Mutating a nanobody against a Flavobacterium DUF4878 protein

The target is a DUF4878 domain-containing protein from Flavobacterium, possibly a single domain of it: MKKNYILILVFFILTLNSCSNSPQIKAESAVKDYLQENLNNPDSYCPISFSKVKTFSSGTNTSYSITHVYSLLNSDKDRVKMTVSFLLNTDFTLQEVELITINGDYGLM

The starting nanobody, numbered sequentially rather than by an antibody scheme, is: QVQLQESGGGLVQPGGSLRLSCAASGRTSSANGMGWFRQAPGKGREFVASINGSGSRTDYTDSVKGRFTISRDNAKNTMYLQMNNLKPEDTATYYCARGPYSNFRYYADLAGHWGQGTQVTVSS

The two are predicted to dock like this:
Amino acid sequence: MKKNYILILVFFILTLNSCSNSPQIKAESAVKDYLQENLNNPDSYCPISFSKVKTFSSGTNTSYSITHVYSLLNSDKDRVKMTVSFLLNTDFTLQEVELITINGDYGLM
Amino acid sequence: QVQLQESGGGLVQPGGSLRLSCAASGRTSSANGMGWFRQAPGKGREFVASINGSGSRTDYTDSVKGRFTISRDNAKNTMYLQMNNLKPEDTATYYCARGPYSNFRYYADLAGHWGQGTQVTVSS
Repeated sequence: MKKNYILILVFFILTLNSCSNSPQIKAESAVKDYLQENLNNPDSYCPISFSKVKTFSSGTNTSYSITHVYSLLNSDKDRVKMTVSFLLNTDFTLQEVELITINGDYGLM
Repeated sequence: QVQLQESGGGLVQPGGSLRLSCAASGRTSSANGMGWFRQAPGKGREFVASINGSGSRTDYTDSVKGRFTISRDNAKNTMYLQMNNLKPEDTATYYCARGPYSNFRYYADLAGHWGQGTQVTVSS
């Protein structure tokens, strides 16, 4: 049956193309775009790291969670390191943003 | 760019109530933090309340706890401040603020956008 090779080929093509469209790449891009538009001083933004994206599925809904570490200048022109958690919707729009630490100190809540 | 417009201010007697609104327009996200600040004549701008993107976390300055309630309607891109049992010391210009996080009590510099303000006057 030749259909099985066609399905396998399509599957391999989809997996090969996932590097530029993977959930990891899409989540990182959405976070950077959000920060560019919402930070008071986006020119000082310097990315440090992203966690691996975590995927959550419930029925037909998919959500993504990613932690990002970056630095920026505060109003005193001191560079501070931010650790922030981002929750994204199925379409990679931002659902929630939670500041976790500034310079390793837990955010006051 | 995001633009913020406050409304709902006015003159009210002590013990009265007002509801402020802050409508956001332009390129917006429901994930951002929002908050209210106020400034009385001759004083600095002070934190009043904040709310995270989902509305699951709120914070209030001590003098308004139990009297003021912050909320948001993300479908309308609008934040609200319900002010009950108003006192003369609540008289101020009230400003809405928007930024990537909601930690405005401790980090007001995290606000990226501010409204123009709405006047609240509590007078007998």

Nothing here is measured: all structures and binding effects are computational predictions.

The first mutant is Asn32Trp, in CDR1 of the binder, where the asparagine only grazes the target's Tyr34 and Asn38. It comes out far behind the starting design in the prediction. The model finds no reliable placement for it, perhaps because an indole ring is too bulky beside these helical residues. The starting design remains the baseline.

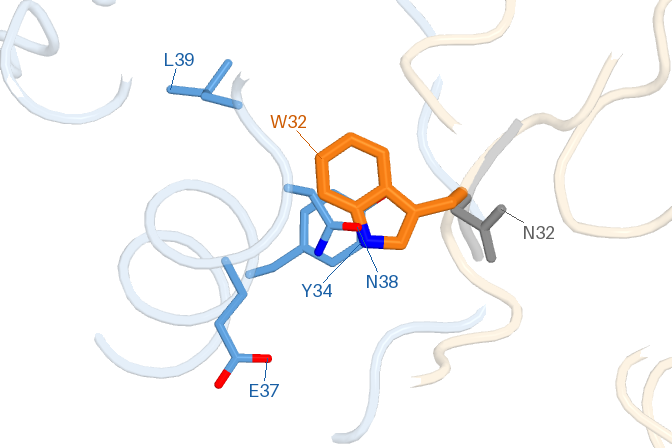
Asn32Trp laid onto the starting pose near target Tyr34, Glu37, Asn38 and Leu39, with the old side chain gray, the new one orange and target residues blue. The close-ups each come from a single predicted structure, whose polar contacts are dashed; the discussion ignores those that don't recur across predictions.

Gly112Tyr changes a CDR3 glycine that has only faint contact with the target's Asn40. This mutant is expected to enhance affinity greatly, and it becomes the baseline. The tyrosine hydrogen-bonds to target Tyr34 and lies against Tyr34, Asn38 and Leu39, probably covering surface that glycine leaves open. Binder Pro100 gives up its contacts with that helix, while Asn32 settles against target Tyr34, Asn52 meets target Glu96, and Ala31 gains a backbone hydrogen bond with target Val97.

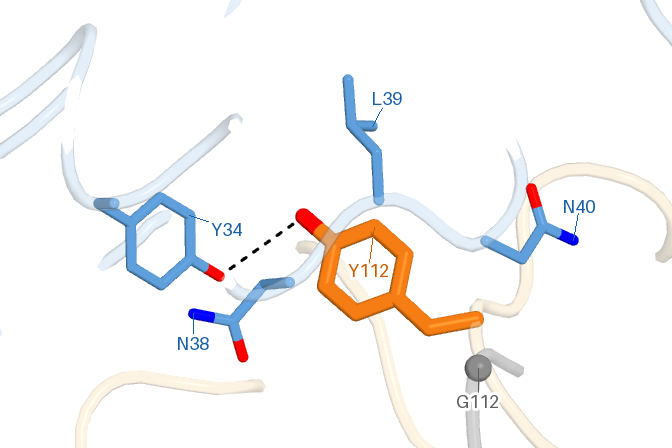
Gly112Tyr with target Tyr34, Asn38, Leu39 and Asn40.

The next mutant combines Ser54Pro in CDR2 with Ser102Ala, Tyr106Asp and Tyr107Ile in CDR3. Ser54 hydrogen-bonds to the target's Glu96 through both backbone and side chain, and the other three rest against target Leu99, Gly107 and Ile102, respectively. By the score, the combination is far inferior. The binder moves, the Ser54 hydrogen bonds disappear, and Ala31 loses its hold on target residues 95 to 97, although Ala102 now bonds to the Val97 backbone. Proline has neither a backbone NH nor a hydroxyl to offer Glu96, which may contribute, but no mutation is tested alone.

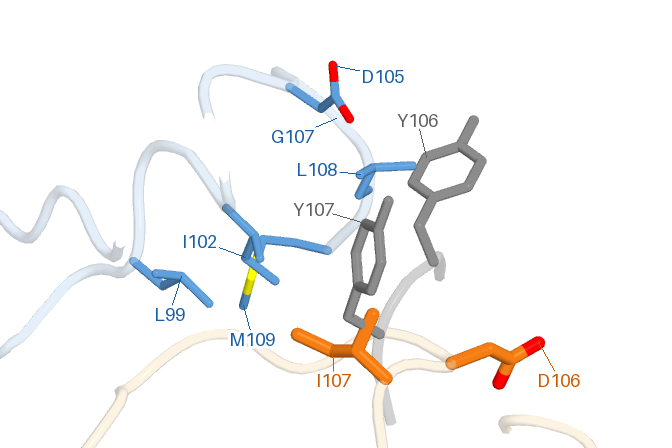
Tyr107Ile and Tyr106Asp near target Leu99, Ile102, Asp105 and Met109.

Asn32Met replaces an asparagine that, in the current baseline, hydrogen-bonds to target Tyr34 and Asn38 and sits against the Tyr34 side of the helix. The model makes this mutant much less likely to bind. Methionine leans on Asn38 without either hydrogen bond, and the binder is displaced, losing the link between its Ala31 and target Val97. The site seems to want a compact polar group that a longer, nonpolar chain cannot imitate.

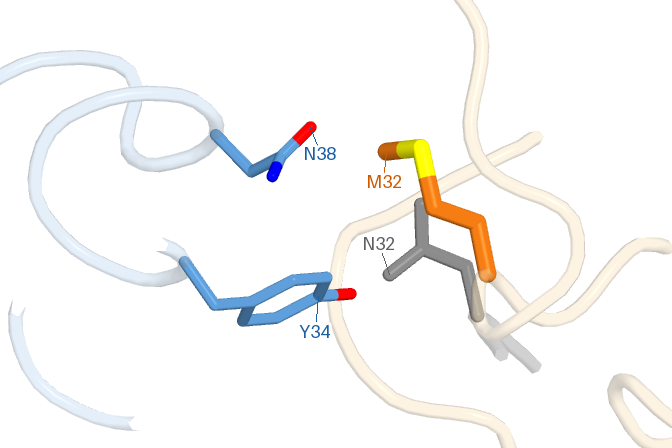
Asn32Met with target Tyr34 and Asn38.

Asn32Gly removes the same side chain, the one bonded to target Tyr34 and Asn38. It falls behind in the prediction, though by less than methionine. Glycine makes a backbone hydrogen bond to Tyr34, but the binder again repositions, and its Ala31 and Gly53 lose their bonds to the target strand at Val97 and Glu96. Since shrinking the residue also costs something, asparagine probably helps through its amide as well as its modest size.

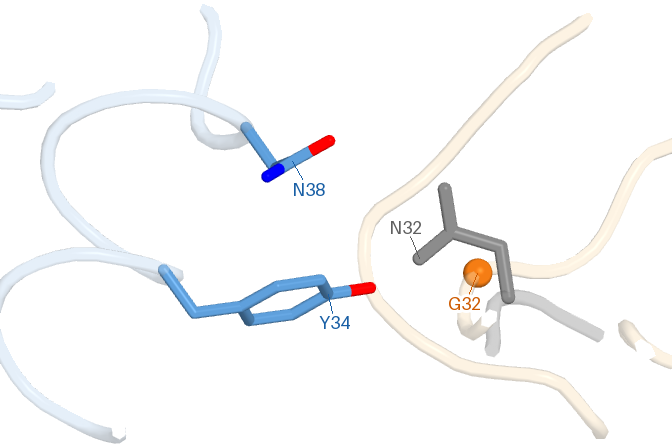
Asn32Gly with target Tyr34 and Asn38.

Arg98Thr, Ser102Gly, Asn103Leu and Tyr107Leu arrive together in CDR3. Arg98 hydrogen-bonds to target Asn38, Ser102 touches target Leu99, Asn103 brushes target Leu108, and Tyr107 rests on target Ile102. The mutant is superior by the score, and all four mutations enter the baseline. Thr98 has no lasting contact and Gly102 hardly reaches Leu99, but Leu103 now sits against Leu99, and Leu107 spans Val80 and Ile102. Added hydrophobic contact is a plausible reason, though the credit cannot be divided. The arginine's hydrogen bond is dispensable in this combination.

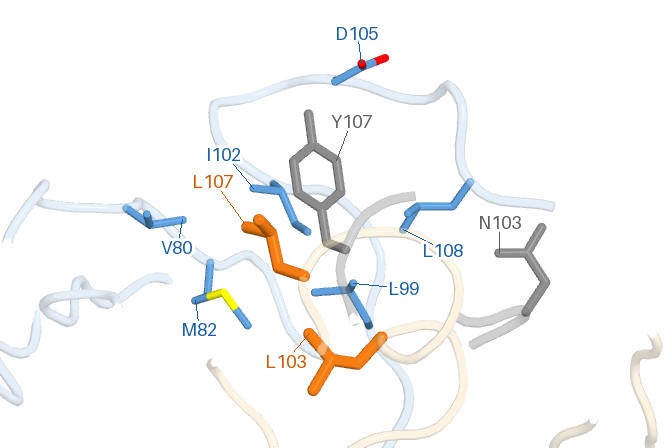
Tyr107Leu and Asn103Leu near target Val80, Met82, Leu99 and Ile102.

Ala31Ile, Arg57Leu, Tyr106Gln and Tyr112Lys span all three binding loops. Ala31 nestles against target residues 94 to 96 and bonds to the Val97 backbone, Arg57 forms a salt bridge with target Glu98, Tyr106 skims target Ile102, Gly107 and Met109, and Tyr112 holds the target helix around Tyr34. A large reduction in affinity is expected, and the model cannot settle on a complex. Crowding at position 31, loss of the salt bridge and loss of the ring at 112 could each contribute.

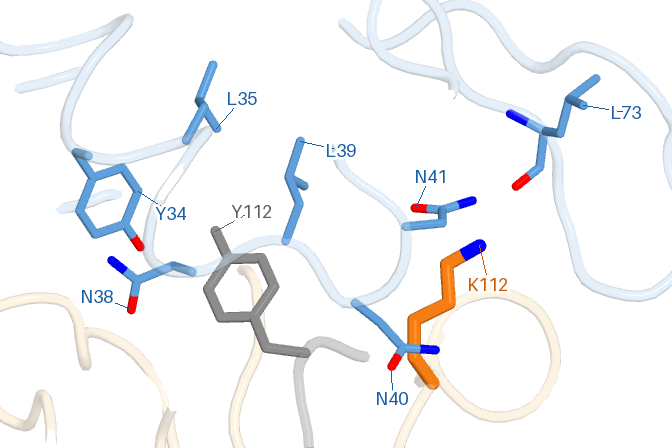
Tyr112Lys laid onto the baseline pose near target Tyr34, Leu35, Asn38 and Leu39.

Tyr112Ile changes only the binder tyrosine that hydrogen-bonds to target Tyr34 and covers Asn38 and Leu39. This mutant comes out far behind in the prediction. Isoleucine makes just glancing contact with Asn38 and Asn40, the binder slips, and its Leu107 leaves target Ile102. Taken with the glycine comparison, this suggests that the position benefits from tyrosine's reach, flat ring and hydroxyl, and that hydrophobicity alone is not enough.

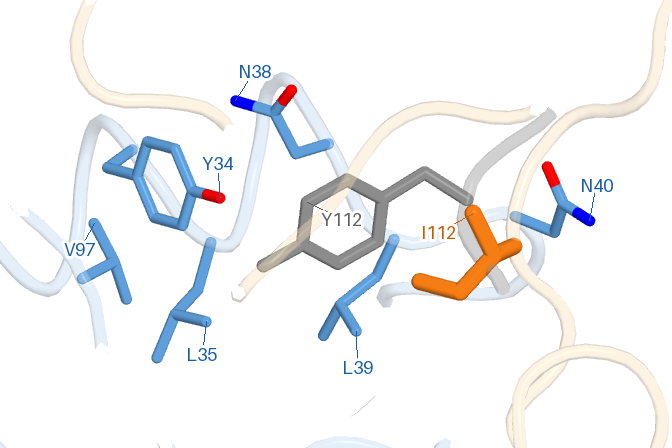
Tyr112Ile near target Tyr34, Asn38, Leu39 and Asn40.

Another mutant carries Gly53Gln, Tyr101Phe, Leu107Met and Asp109Asn. Gly53 bonds through its backbone to target Glu96, while Tyr101 pairs with the backbone of target Val97 and Leu99 and lies over Glu98. Leu107 touches target Val80 and Ile102, and Asp109 hydrogen-bonds to target Ser75. Binding is much less likely by the model, which yields no trustworthy arrangement. The three CDR3 changes look conservative, but asparagine is a weaker hydrogen-bond acceptor than aspartate, and glutamine may not fit where glycine does. The cause stays unresolved.

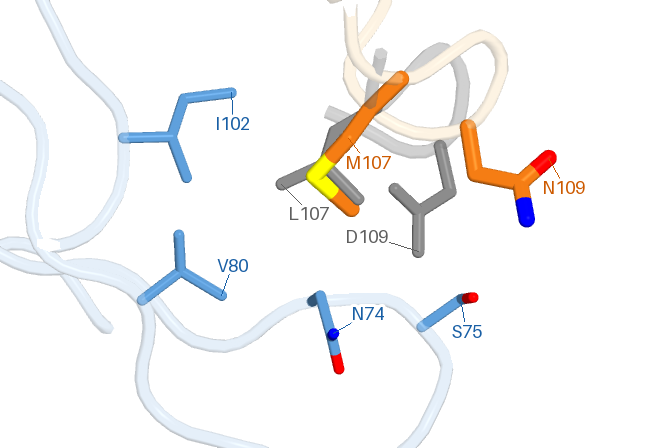
Asp109Asn and Leu107Met laid onto the baseline pose near target Asn74, Ser75, Val80 and Ile102.

Leu107Phe, Leu110Thr, Ala111Asn and His113Asp alter the later part of CDR3. Leu107 contacts target Val80 and Ile102, and Leu110 sits among target Asn74, Val80 and Met82. Ala111 and His113 only just reach target Asn40 and Asn38, respectively. The score puts this mutant far below the baseline, with no dependable binding geometry. Swapping Leu110 for a shorter, polar residue may leave a largely hydrophobic patch uncovered, although the other mutations could matter as much.

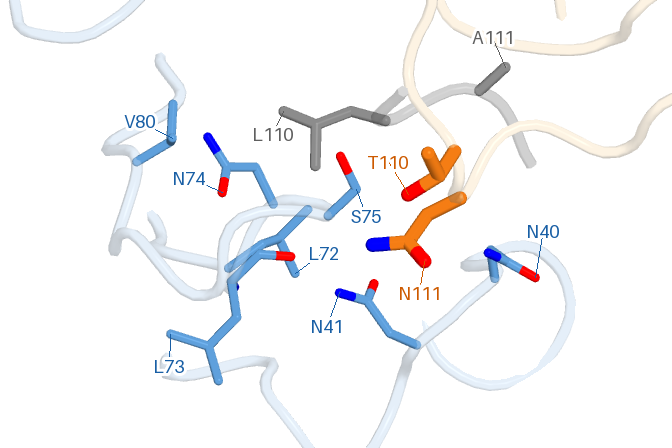
Leu110Thr and Ala111Asn laid onto the baseline pose near target Asn40, Asn74, Ser75 and Val80.

Tyr101Phe is next combined with Gly102Thr, Tyr106Asp and Ala111Ile. Tyr101 runs along target residues 97 to 99, whereas the other three touch lightly: Gly102 at target Leu99, Tyr106 around target Gly107, and Ala111 at target Asn40. Predicted affinity drops sharply. Phe101 keeps the backbone bond to Val97 but not the one to Leu99, whose backbone now bonds to Thr102. Asp106 makes no persistent contact, Ile111 adds nothing, and Asp109 sits less closely against target Ser75. These modest differences do not readily explain so large a decline.

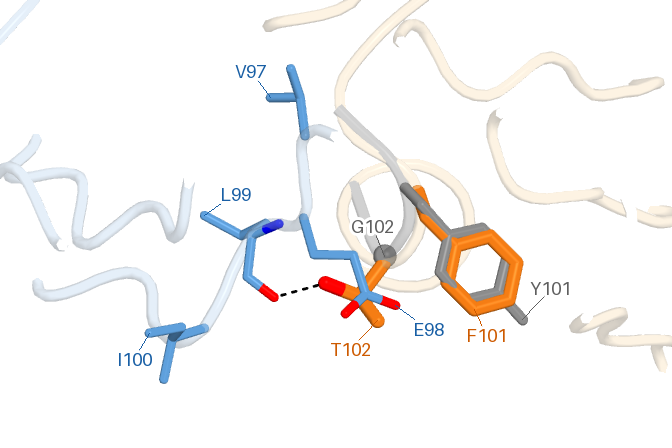
Tyr101Phe and Gly102Thr with target Val97, Glu98, Leu99 and Ile100.

Tyr101Glu isolates the binder residue whose backbone pairs with target Val97 and Leu99 and which rests over Glu98. The mutant is far inferior by the score, and no convincing complex emerges. Glutamate could in principle make the same backbone bonds, so the side chain is the likely problem. It removes the ring and brings a negative charge toward a strand that already carries Glu96 and Glu98.

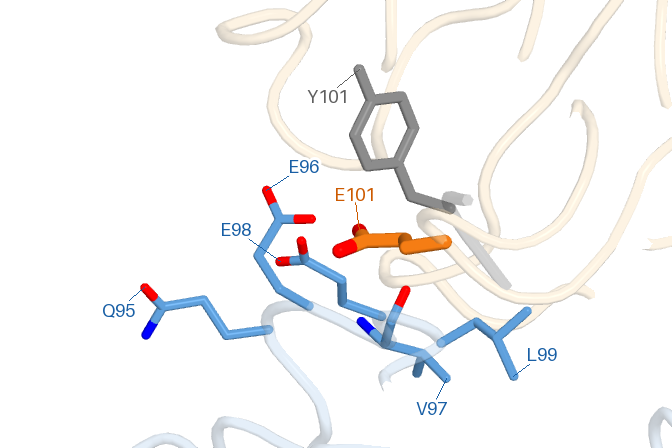
Tyr101Glu laid onto the baseline pose near target Glu96, Val97, Glu98 and Leu99.

Leu107Tyr restores the starting residue in place of the leucine that touches target Val80 and Ile102. It comes out ahead in the prediction and is carried forward as the baseline. Tyrosine keeps the Ile102 contact but not the one with Val80, so the contacts do not explain the gain. The result does suggest that the earlier group containing Tyr107Leu owed its advantage to the mutations at 98, 102 or 103.

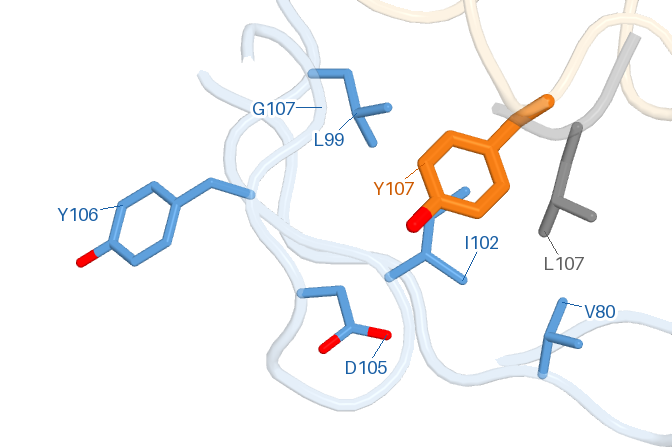
Leu107Tyr near target Val80, Leu99, Ile102 and Asp105.

Tyr106Lys replaces a binder tyrosine that by now has no consistent contact with the target. Predicted affinity is essentially unchanged, so the baseline keeps tyrosine. The lysine forms a salt bridge with target Asp105, hydrogen-bonds to the backbone of the target's own Tyr106 and touches its Gly107. Binder Tyr107 also gains a hydrogen bond to Asp105. Polar contacts on a loop like this may do little more than repay the cost of displacing water and ordering flexible side chains.

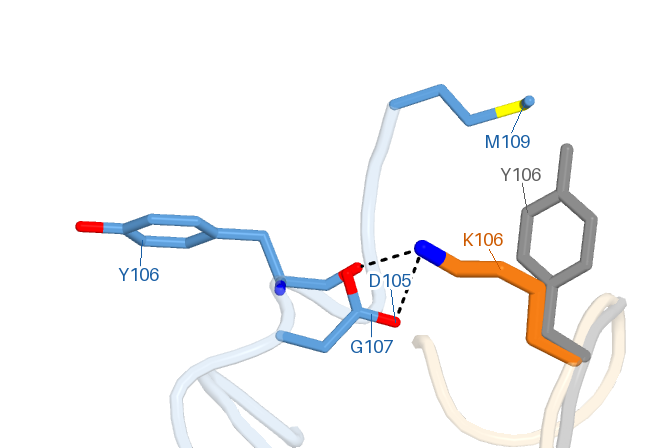
Tyr106Lys with target Asp105, Tyr106, Gly107 and Met109.

Ser29Lys and Asn32Ser in CDR1 come with Gly102Ala and Tyr106Leu in CDR3. Ser29 brushes target Tyr34, Asn38 and Leu94, and Asn32 hydrogen-bonds to the first two. Gly102 lies at the fringe of target Leu99, Gly107 and Leu108, while Tyr106 has no stable partner. The model finds this mutant far less likely to bind and cannot place it with confidence. Losing Asn32 is a reasonable suspect, given the single mutants there, but serine is not tested by itself.

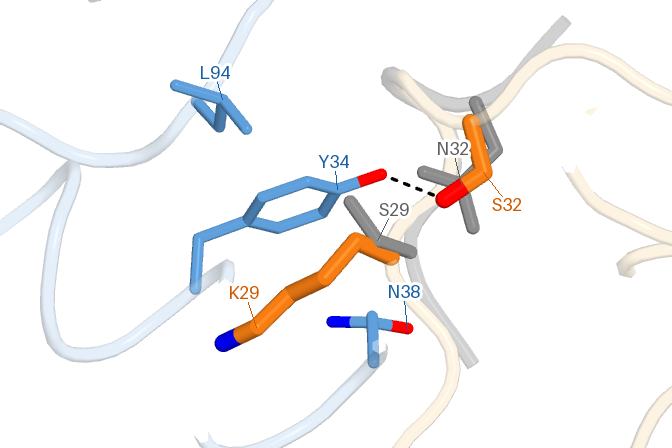
Asn32Ser and Ser29Lys with target Tyr34, Asn38 and Leu94.

Ser29Ala, Ser54Trp, Pro100Arg and Tyr107Asn make up another mutant. Ser29 lightly touches the target helix and Leu94, Ser54 hydrogen-bonds to target Glu96, Pro100 lies along target residues 97 to 99, and Tyr107 covers target Ile102. The set is expected to reduce affinity greatly, and its binding mode is uncertain. Bulky residues at 54 and 100 might crowd the target strand, and asparagine is a poor match for isoleucine, but these effects cannot be separated.

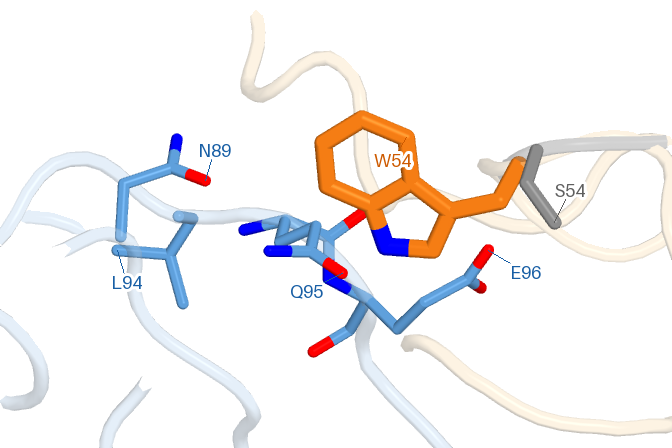
Ser54Trp laid onto the baseline pose near target Asn89, Leu94, Gln95 and Glu96.

Ser54Asp changes just the serine whose backbone and hydroxyl both bond to target Glu96. It is about level with the baseline by the score and is not carried forward. Aspartate keeps the backbone hydrogen bond, loses the side-chain one and puts a like charge near Glu96. That this is tolerated suggests the backbone interaction matters more than the hydroxyl.

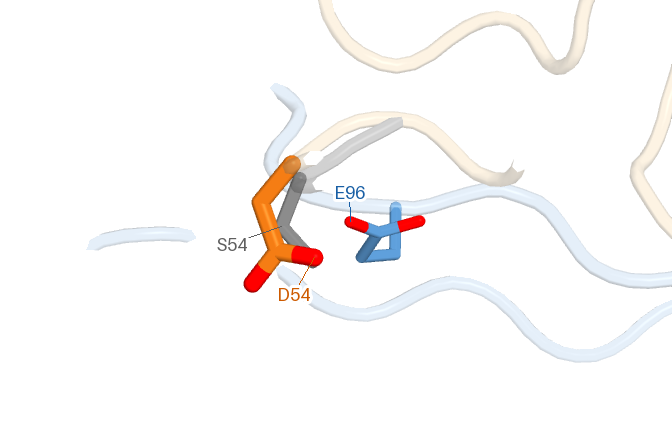
Ser54Asp with target Glu96.

The best design overall is the baseline reached with Leu107Tyr. It differs from the start by Arg98Thr, Ser102Gly, Asn103Leu and Gly112Tyr, comes out far ahead of it in the prediction, and has a confidently modelled interface.

Its sequence is: QVQLQESGGGLVQPGGSLRLSCAASGRTSSANGMGWFRQAPGKGREFVASINGSGSRTDYTDSVKGRFTISRDNAKNTMYLQMNNLKPEDTATYYCATGPYGLFRYYADLAYHWGQGTQVTVSS

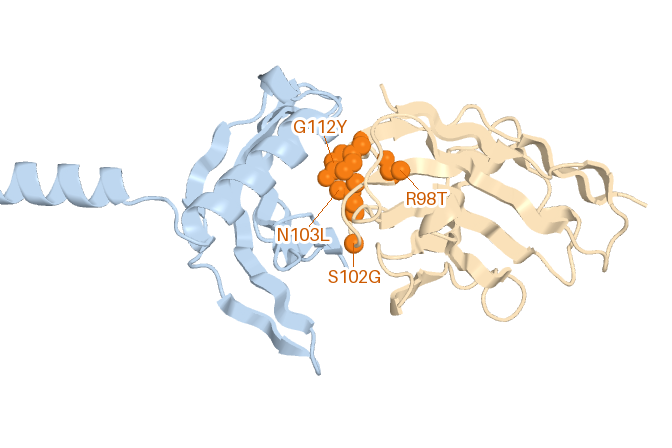
The final complex, with the target pale blue, the binder pale orange and the side chains that differ from the start as orange spheres.

The predictions favor a binder that holds both the target helix around Tyr34 and Asn38 and the strand from Gln95 to Leu99. On the helix, the best-supported choices are tyrosine at binder position 112, for its ring and hydrogen bond, and asparagine at 32, for its compact amide. Along the strand, the model favors backbone hydrogen bonds from Ala31, Gly53, Ser54 and Tyr101, with Pro100 lying alongside and tyrosine clearly preferred to glutamate at 101.

Around this core, the favored design sets Leu103 against target Leu99, Tyr107 against target Ile102, and Leu110 against target Val80 and Met82. Binder Arg27 and Arg57 pair with target Glu37 and Glu98, and Asp109 bonds to target Ser75. Of these, only the preference for tyrosine over leucine at 107 is tested alone. The predictions argue against bulky or absent side chains at 32, an acid at 101, and glycine or isoleucine at 112. They show no benefit from adding a salt bridge at 106, and little penalty for aspartate at 54, where the backbone bond survives.